# Fitting a minibinder to a LytTR-type domain

The surface this binder covers is built around a helix that displays valine, leucine and two phenylalanines, with charged residues along its edges. Beside it, another helix ends in a loop whose backbone offers hydrogen bonds. The patch belongs to an HTH LytTR-type domain-containing protein from Bacillales, and an 83-residue minibinder lays two helices across it.

Target sequence: MHILSVTSCPDGLSGIYNLSVDAVNYMEGDSAQRRVVIYTLTDVFYMPGSIKFWQTALNNSGYAFADIDRNILVNSANVKLLDSDKKEAYFDYEIKKQSQRCGIAFHKYKVHELFIRTFNPDVVIR

Starting binder: MKKELTKEEKELKELGFQTMLQAAKIVAKRLKRDPDEDEFETMMKNLKRFAKLFPEELSEEQKEEFRRLLKELEKAYRRIIKQ

Predicted starting complex, target first:
């Protein structure tokens, strides 16, 4: 189990929070600001660095993060549902209009579906 | 007669192969730390499914590398569950 040191605002004024990697649903890279935005089910956090660096670090630590679209890094373990028609990943089994979701690059969808299924066999494919 | 791959098809083939290698490396790390037969079977099944997507597009070198990787993964797992 690993912990990330993050902030709750982009400029660091919140101070540092400890966030379990298991709680991370996805990350979004902001290369212009050289930071990563972290999305949990309920909160948004920030840390410095790039998607590439964090994918490498996390996946070398036994996690399975997938770069499913430009600047989007998803935690395969937390993907609950994949919509094969819309090419979208969801972090809840019951989908509502405001449900958290990530678009998957259309031409790479099948590769990412297989990767996610490898590390989360309970994912629902619709 | 094989159909010649477009540039985009070649790039997807390479992405699929590299993603498959990455998945196998993650599986090996997890199973060394926390062996689980159901997880192993699911991961091996899905890794073989990757190879099925790209059977004619892989070079003989890539096919052999993939076979070696699967054999090493299976050997590593079986050593772990037999201790």
């Amino acid at each position: 189990m690993h912990i990330l040191s993050v902030t709750s605002c982009p400029d660091g004024l919140s101070g540092i929070y400890n966030l379990s990697v298991d709680a991370v649903n996805y990350m979004e890279g902001d290369s212009a600001q050289r930071r990563v935005v972290i999305y949990t089910l309920t909160d948004v956090f920030y840390m410095p660095g790039s998607i590439k660096f964090w994918q490498t670090a996390l996946n070398n630590s036994g996690y399975a993060f997938a770069d499913i679209d430009r600047n989007i890094l998803v935690n395969s373990a937390n993907v609950k549902l994949l919509d094969s028609d819309k090419k979208e990943a969801y972090f809840d089994y019951e989908i509502k209009k405001q449900s958290q979701r990530c678009g998957i690059a259309f031409h790479k969808y099948k590769v990412h579906e297989l990767f996610i299924r490898t590390f989360n066999p309970d994912v629902v494919i619709r | 007669m094989k159909k010649e791959l477009t540039k985009e098809e070649k790039e997807l083939k390479e992405l699929g192969f590299q993603t498959m290698l990455q998945a196998a490396k993650i599986v090996a790390k997890r199973l060394k730390r926390d062996p689980d037969e159901d997880e192993f079977e699911t991961m091996m099944k899905n890794l073989k499914r990757f190879a099925k997507l790209f059977p004619e597009e892989l070079s003989e070198e890539q096919k052999e590398e993939f076979r070696r990787l699967l054999k090493e993964l299976e050997k590593a797992y079986r050593r772990i569950i037999k201790q």

Every structure and binding change here is computed, and none is measured in the lab. Each mutant carries several swaps in the binder and is compared with the reference, the best design so far.

## Around the target's phenylalanine pair

Should we expect A23I and R30S to boost binding? Binder Ala23 rests against target Phe115 and Phe119, while binder Arg30 touches Phe119 and hydrogen-bonds to the backbone of target Gly62.

Result: No, expect a steep decline. The mutant has no reliable bound position. Isoleucine may crowd the rings, and serine may be too short to reach the loop.

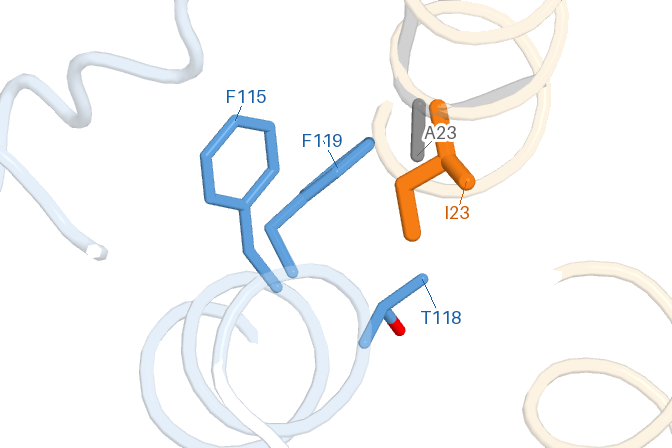
A23I beside target Phe115, Thr118 and Phe119, with the old side chain gray, the new one orange and target residues blue. Throughout, dashed lines are the polar contacts of just the one model drawn; some don't hold up in repeat predictions, and the text doesn't count them.

A23S, R30K, M43L and F50Y: keep or toss? Besides changing Ala23 and Arg30, this replaces binder Met43, which touches target Phe119, and Phe50, which lies on target Val111 and Leu114.

Result: Toss; predicted binding is far worse. The new contacts are uncertain. These swaps look conservative, but two add hydroxyls at greasy contacts, where shedding water could be costly.

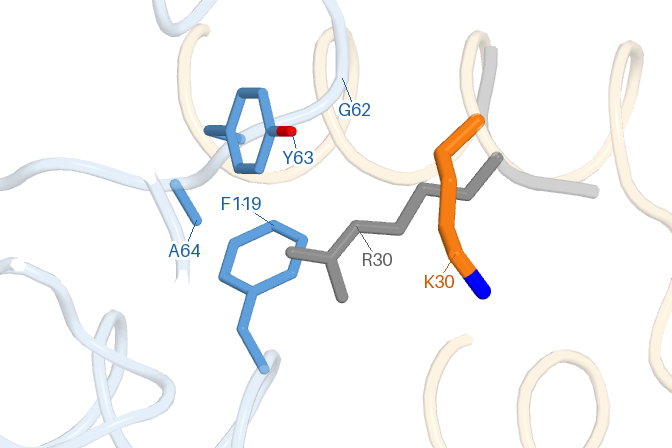
R30K overlaid on the reference pose, near target Gly62, Ala64 and Phe119.

Suppose A23G, I26T, K29E and N46I are present. Is this predicted to be a poorer binder? Binder Ile26 shares the phenylalanines with Ala23 and also meets target Asn59 and Ala64. Lys29 grazes target Asn60, and Asn46 sits on target Thr118.

Result: Yes, a much poorer one in the prediction, with no dependable placement. Glycine and threonine plausibly remove needed nonpolar surface, and glycine may also loosen the first helix.

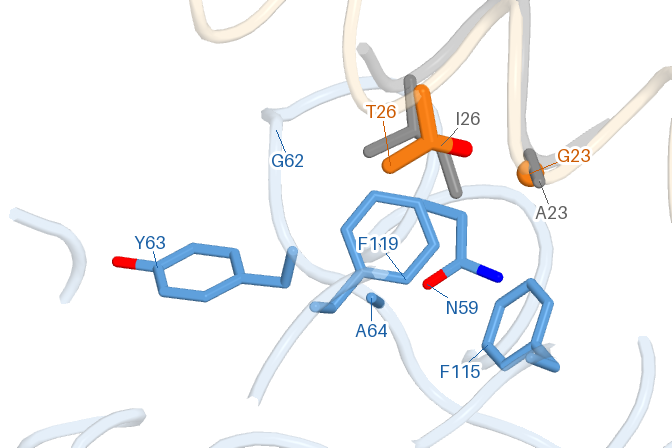
I26T and A23G overlaid on the reference pose, with target Asn59, Ala64, Phe115 and Phe119.

Is the version with L12M, L15I, A23H and M43V expected to be a better binder than the reference? Binder Leu12 brushes target His107, Lys108 and Val111, and Leu15 leans on that lysine. Ala23 and Met43 share target Phe119.

Result: No, it is predicted to be far poorer, and its docking is unresolved. A bulky, polar histidine in alanine's place is one suspect among the four.

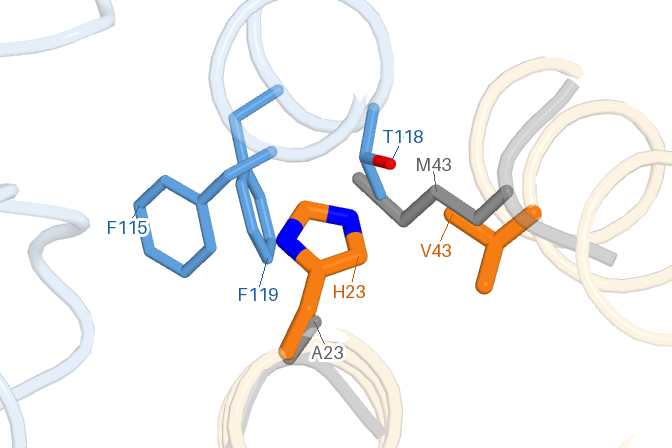
A23H and M43V overlaid on the reference pose, with target Phe115, Thr118 and Phe119.

## The target's loop and helix face

Is the mutant with R30L, R33W, L53E and F54Y predicted to bind less well than the reference? Binder Arg30 bonds to the target loop, and Arg33 skims target Ser61. Leu53 covers target Leu114, while Phe54, in a binder loop, just reaches target Val111.

Result: Yes, less well, as modelled. Leu30 touches target Gly62 and Phe119 without the hydrogen bond, and Trp33 finds no lasting partner. Glu53 forms salt bridges with target Lys110 and Arg117, and Tyr54 meets target Val111 and Leu114. These gains apparently fail to repay the lost bond and leucine contact.

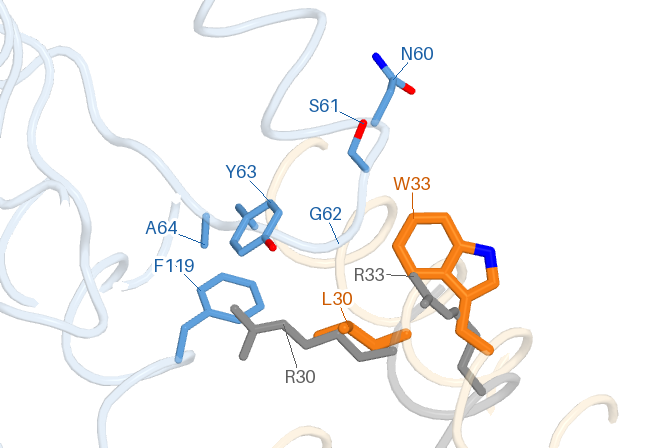
R30L and R33W beside target Asn60, Ser61, Gly62 and Phe119.

Do T19S, R30Q, N46Y and F50D reduce predicted affinity? Binder Thr19 contacts target Val111 and Phe115, Arg30 holds the target loop, Asn46 meets target Thr118, and Phe50 covers target Val111 and Leu114.

Result: Yes, computed affinity falls sharply. No convincing complex emerges. The likeliest cause is aspartate, which puts a charge where a ring lay against hydrocarbon.

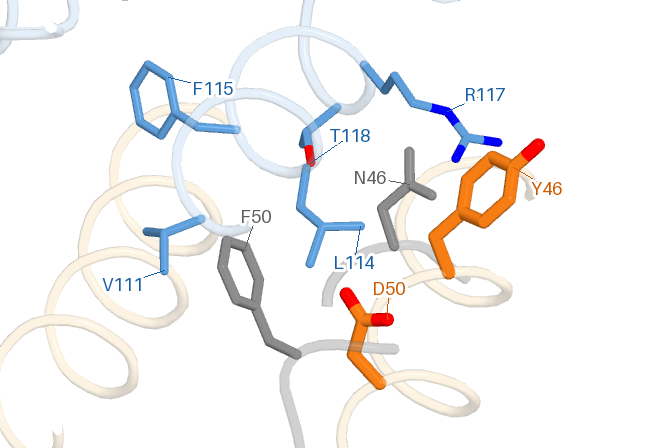
N46Y and F50D overlaid on the reference pose, with target Val111, Leu114, Arg117 and Thr118.

Should we expect a boost from A23S and R33K? Binder Ala23 nestles against both target phenylalanines, whereas Arg33 only grazes target Ser61.

Result: No, expect a large decline, with no trustworthy binding arrangement. Since R33K preserves the charge at a marginal contact, suspicion falls on serine's hydroxyl beside the rings, although that swap is not tested alone.

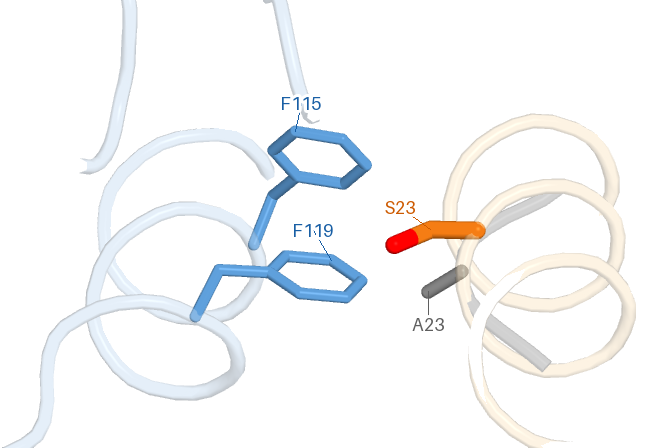
A23S overlaid on the reference pose, against target Phe115 and Phe119.

## Along the rim of the patch

V27L, K29S, N46I and F54M: keep or toss? Binder Val27 lies against target Phe119, and Asn46 against target Thr118. Lys29 and Phe54 lightly touch target Asn60 and Val111, respectively.

Result: Toss; predicted binding worsens. Ser29 gains a hydrogen bond to the backbone of target Asn60, and Ile46 still meets target Thr118. However, Leu27 and Met54 make no steady contact, and binder Leu53 loses target Leu114. The missing nonpolar packing probably outweighs the new bond.

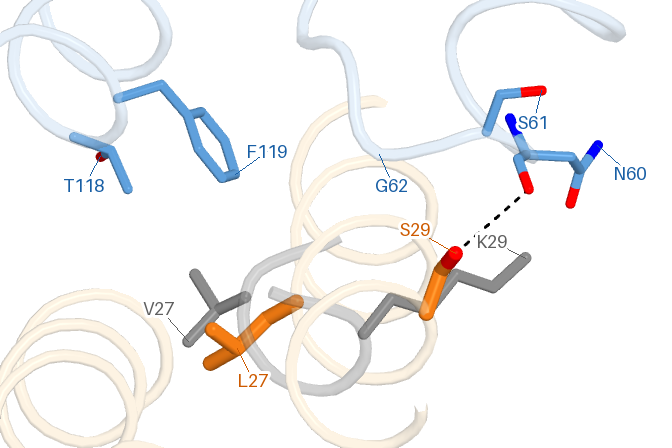
K29S and V27L with target Asn60, Ser61, Thr118 and Phe119.

Suppose the binder carries T19V, Q22W, N46D and L53H. Is it expected to become poorer? Its Thr19 sits on target Val111 and Phe115, and Gln22 brushes target Gln55, Asn59 and Phe115. Asn46 and Leu53 meet target Thr118 and Leu114, respectively.

Result: Yes, it is predicted to be poorer. Its position is too uncertain for contacts to explain why.

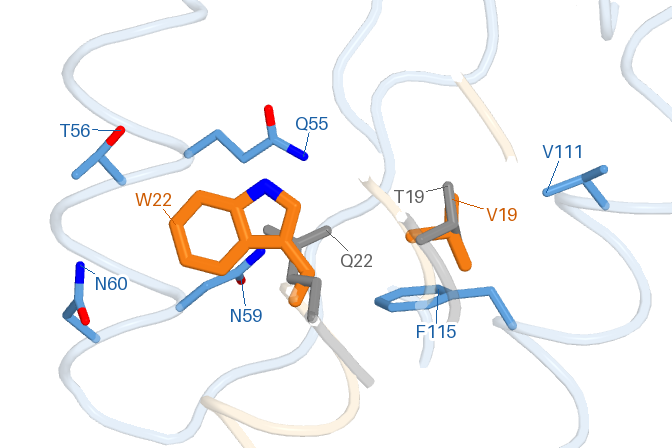
Q22W and T19V near target Gln55, Asn59, Val111 and Phe115.

Is the version with K25N and V27I expected to be a better binder than the reference? Both sites are on the binder's first helix, where Lys25 has no consistent partner and Val27 touches target Phe119.

Result: Yes, it is predicted to be far better, and it becomes the reference. Asn25 hydrogen-bonds to target Asn60, and Ile27 stays on target Phe119. Isoleucine adds a carbon while keeping valine's branch near the backbone, which may explain why it holds a contact that leucine loses. Either swap, or both, could supply the gain.

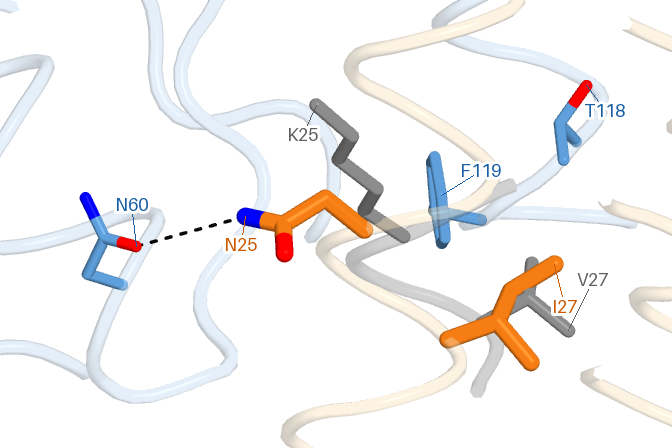
V27I and K25N with target Asn60, Thr118 and Phe119.

Is a mutant adding G16I, T19S, L21I and N46Y predicted to bind less well than this new reference? Binder Gly16 scarcely reaches target Val111, Thr19 contacts target Val111 and Phe115, and Leu21 has no steady contact. Asn46 touches target Thr118 and now bonds to the backbone of target Arg117.

Result: No, it is modelled to bind better, and all four swaps carry forward. Ile16 settles on target Val111, while Tyr46 spreads across target Leu114, Arg117 and Thr118 and hydrogen-bonds to the arginine. Binder Leu15, Met43 and Arg49 gain contacts with target His112, Thr118 and Leu114, respectively.

Broader packing plausibly compensates for Ser19's fainter contacts and the loss of Asn25's hydrogen bond. Seeing T19S and N46Y in an improved design also strengthens the earlier case against F50D.

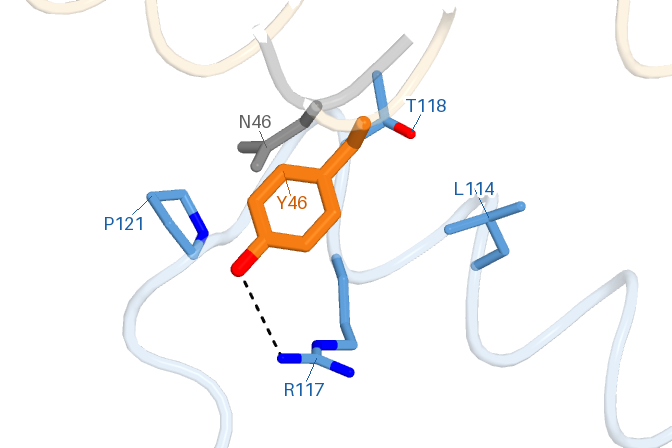
N46Y with target Leu114, Arg117, Thr118 and Pro121.

## Where the binder's two helices meet the target

Do L12N, A23H, L47I and F50Y reduce predicted affinity? Binder Leu12 skims target His107, Lys108 and Val111, and Leu47 grazes target Thr118. Ala23 faces the target phenylalanines, and Phe50 now rests on target Leu114 and Phe115.

Result: Yes, expected affinity drops greatly, and no clear docking remains. Histidine and tyrosine both bring extra bulk and polarity toward target Phe115, which may accommodate neither.

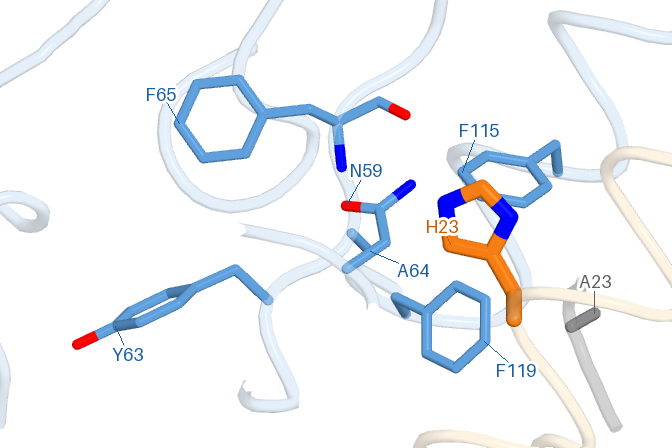
A23H overlaid on the reference pose, with target Asn59, Ala64, Phe115 and Phe119.

Should we expect E8T, L15T, R33S and F50W to boost binding? Binder Glu8 touches target His107, and Leu15 spans target Lys108, Val111 and His112. Arg33 now bonds to the backbone of target Ser61, while Phe50 covers target Leu114 and Phe115.

Result: No, expect a major decline. The complex cannot be placed reliably. Three shortened side chains may lose their reach, while tryptophan may overfill phenylalanine's space.

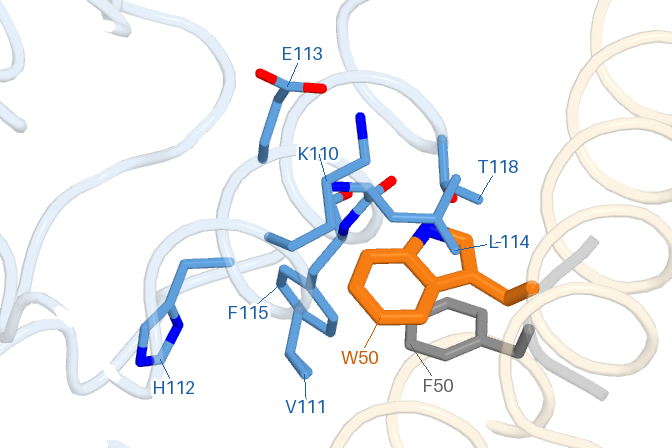
F50W overlaid on the reference pose, near target Val111, Leu114, Phe115 and Thr118.

I26Y, I27W, R33H and F54M: keep or toss? Binder Ile26 fits among target Asn59, Gly62, Tyr63, Ala64 and both phenylalanines, with Ile27 alongside on target Phe119. Arg33 bonds to target Ser61, and Phe54 now lies on target Lys110 and Val111.

Result: Toss; modelled binding is much worse, with no settled orientation. Two large aromatics probably cannot fit where the isoleucines do.

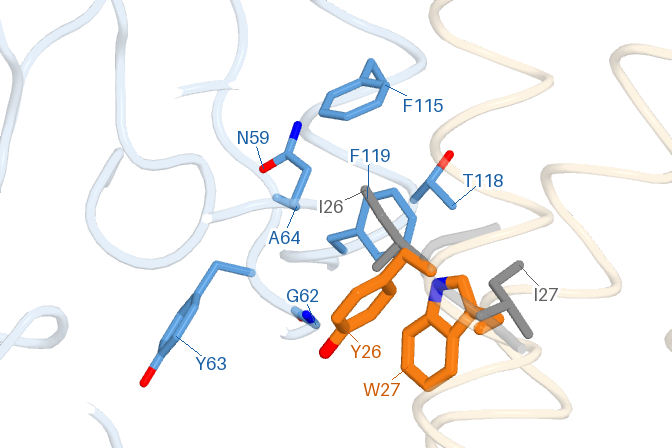
I26Y and I27W overlaid on the reference pose, with target Asn59, Tyr63, Phe115 and Phe119.

## The flanks of the interface

Suppose L12M, Q22H, Y46M and F54L are present. Is the binder expected to be poorer? Its Leu12 brushes target His107, Lys108 and Val111, and Gln22 meets target Asn59. Tyr46 spans target Leu114, Arg117 and Thr118, and Phe54 covers target Lys110 and Val111.

Result: Yes, far poorer by prediction. Met46 keeps target Arg117 and Thr118 but loses Leu114 and the hydrogen bond. Leu54 disengages, and Met12 remains marginal. Binder Leu15, Ile26 and Arg49 lose target His112, Tyr63 and Leu114, respectively.

His22 does bond to target Asn59 and touch Gln55 and Phe115, and binder Arg30 regains target Phe119. Removing the two aromatic rings likely costs more than these contacts return.

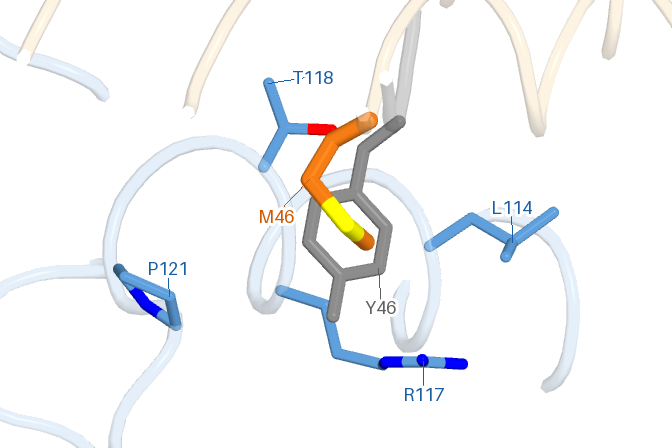
Y46M with target Leu114, Arg117, Thr118 and Pro121.

Do L12I, I26Y, R30K and F54D lower the predicted affinity? Binder Leu12 makes only glancing contacts around target His107, whereas Ile26 sits between the target's loop and phenylalanines. Arg30 bonds to target Gly62, and Phe54 touches target Lys110 and Val111.

Result: Yes, computed affinity is much lower, and the new contacts cannot be read. Tyrosine may again crowd position 26, and aspartate is a poor chemical substitute for a ring against valine.

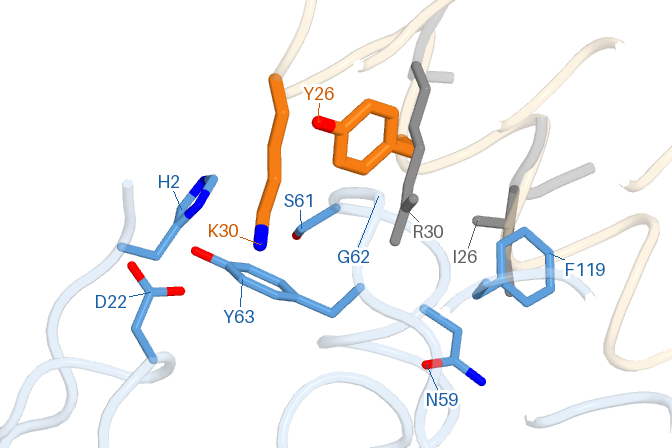
I26Y and R30K overlaid on the reference pose, with target Asn59, Gly62, Tyr63 and Phe119.

Is the mutant with R30Q and M43S expected to bind less well than the reference? Binder Arg30 hydrogen-bonds to the backbone of target Gly62, and Met43 lies against target Thr118 and Phe119.

Result: No, it is predicted to bind about as well, and the reference stays. Gln30 keeps the backbone bond and touches target Gly62 and Phe119. Ser43 bonds to the backbone of target Thr118, and binder Arg33 gains contact with target Gly62. This suggests that position 30 can do without a charge if it still reaches the loop with a hydrogen bond.

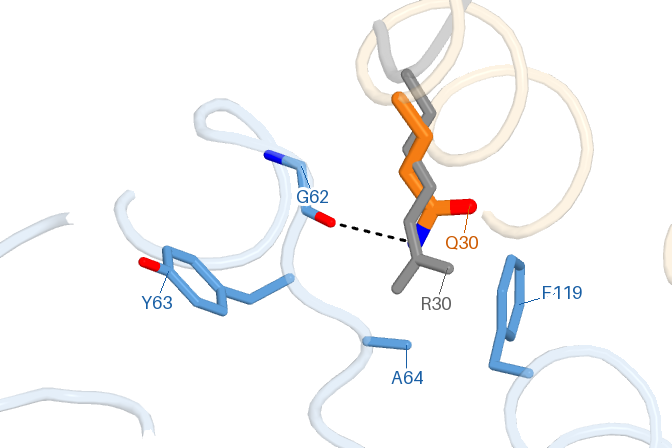
R30Q with target Gly62, Tyr63, Ala64 and Phe119.

## The whole interface

The best design carries G16I, T19S, L21I, K25N, V27I and N46Y. It has a confidently modelled interface and is predicted to bind far better than the start.

Final binder: MKKELTKEEKELKELIFQSMIQAANIIAKRLKRDPDEDEFETMMKYLKRFAKLFPEELSEEQKEEFRRLLKELEKAYRRIIKQ

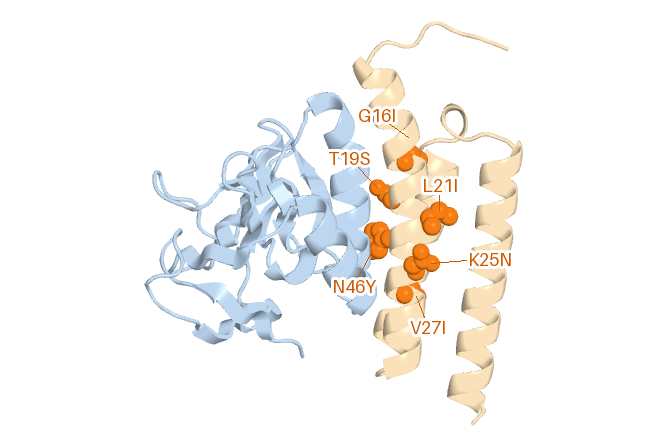
The final complex, with the target pale blue, the binder pale orange and side chains that differ from the start as orange spheres.

Because swaps always come in groups, preferences at single positions are inferences. At the center, the predictions favor a close nonpolar fit around target Phe115 and Phe119: a small alanine at binder position 23, isoleucines at 26 and 27, and phenylalanine at 50. Along the target helix they favor broad coverage from binder Leu15, Ile16 and Leu53, plus the rings of Tyr46 and Phe54.

At the target loop, they favor a side chain at binder position 30 that hydrogen-bonds to the backbone, as arginine and glutamine both do. Binder position 43 also has some latitude, accepting serine alongside Gln30.

The predictions argue against replacing binder Ala23, putting large aromatics at 26 and 27, or adding polarity or bulk at 50. They also disfavor giving up nonpolar coverage of target Val111 and Leu114, even when new polar contacts appear at the rim.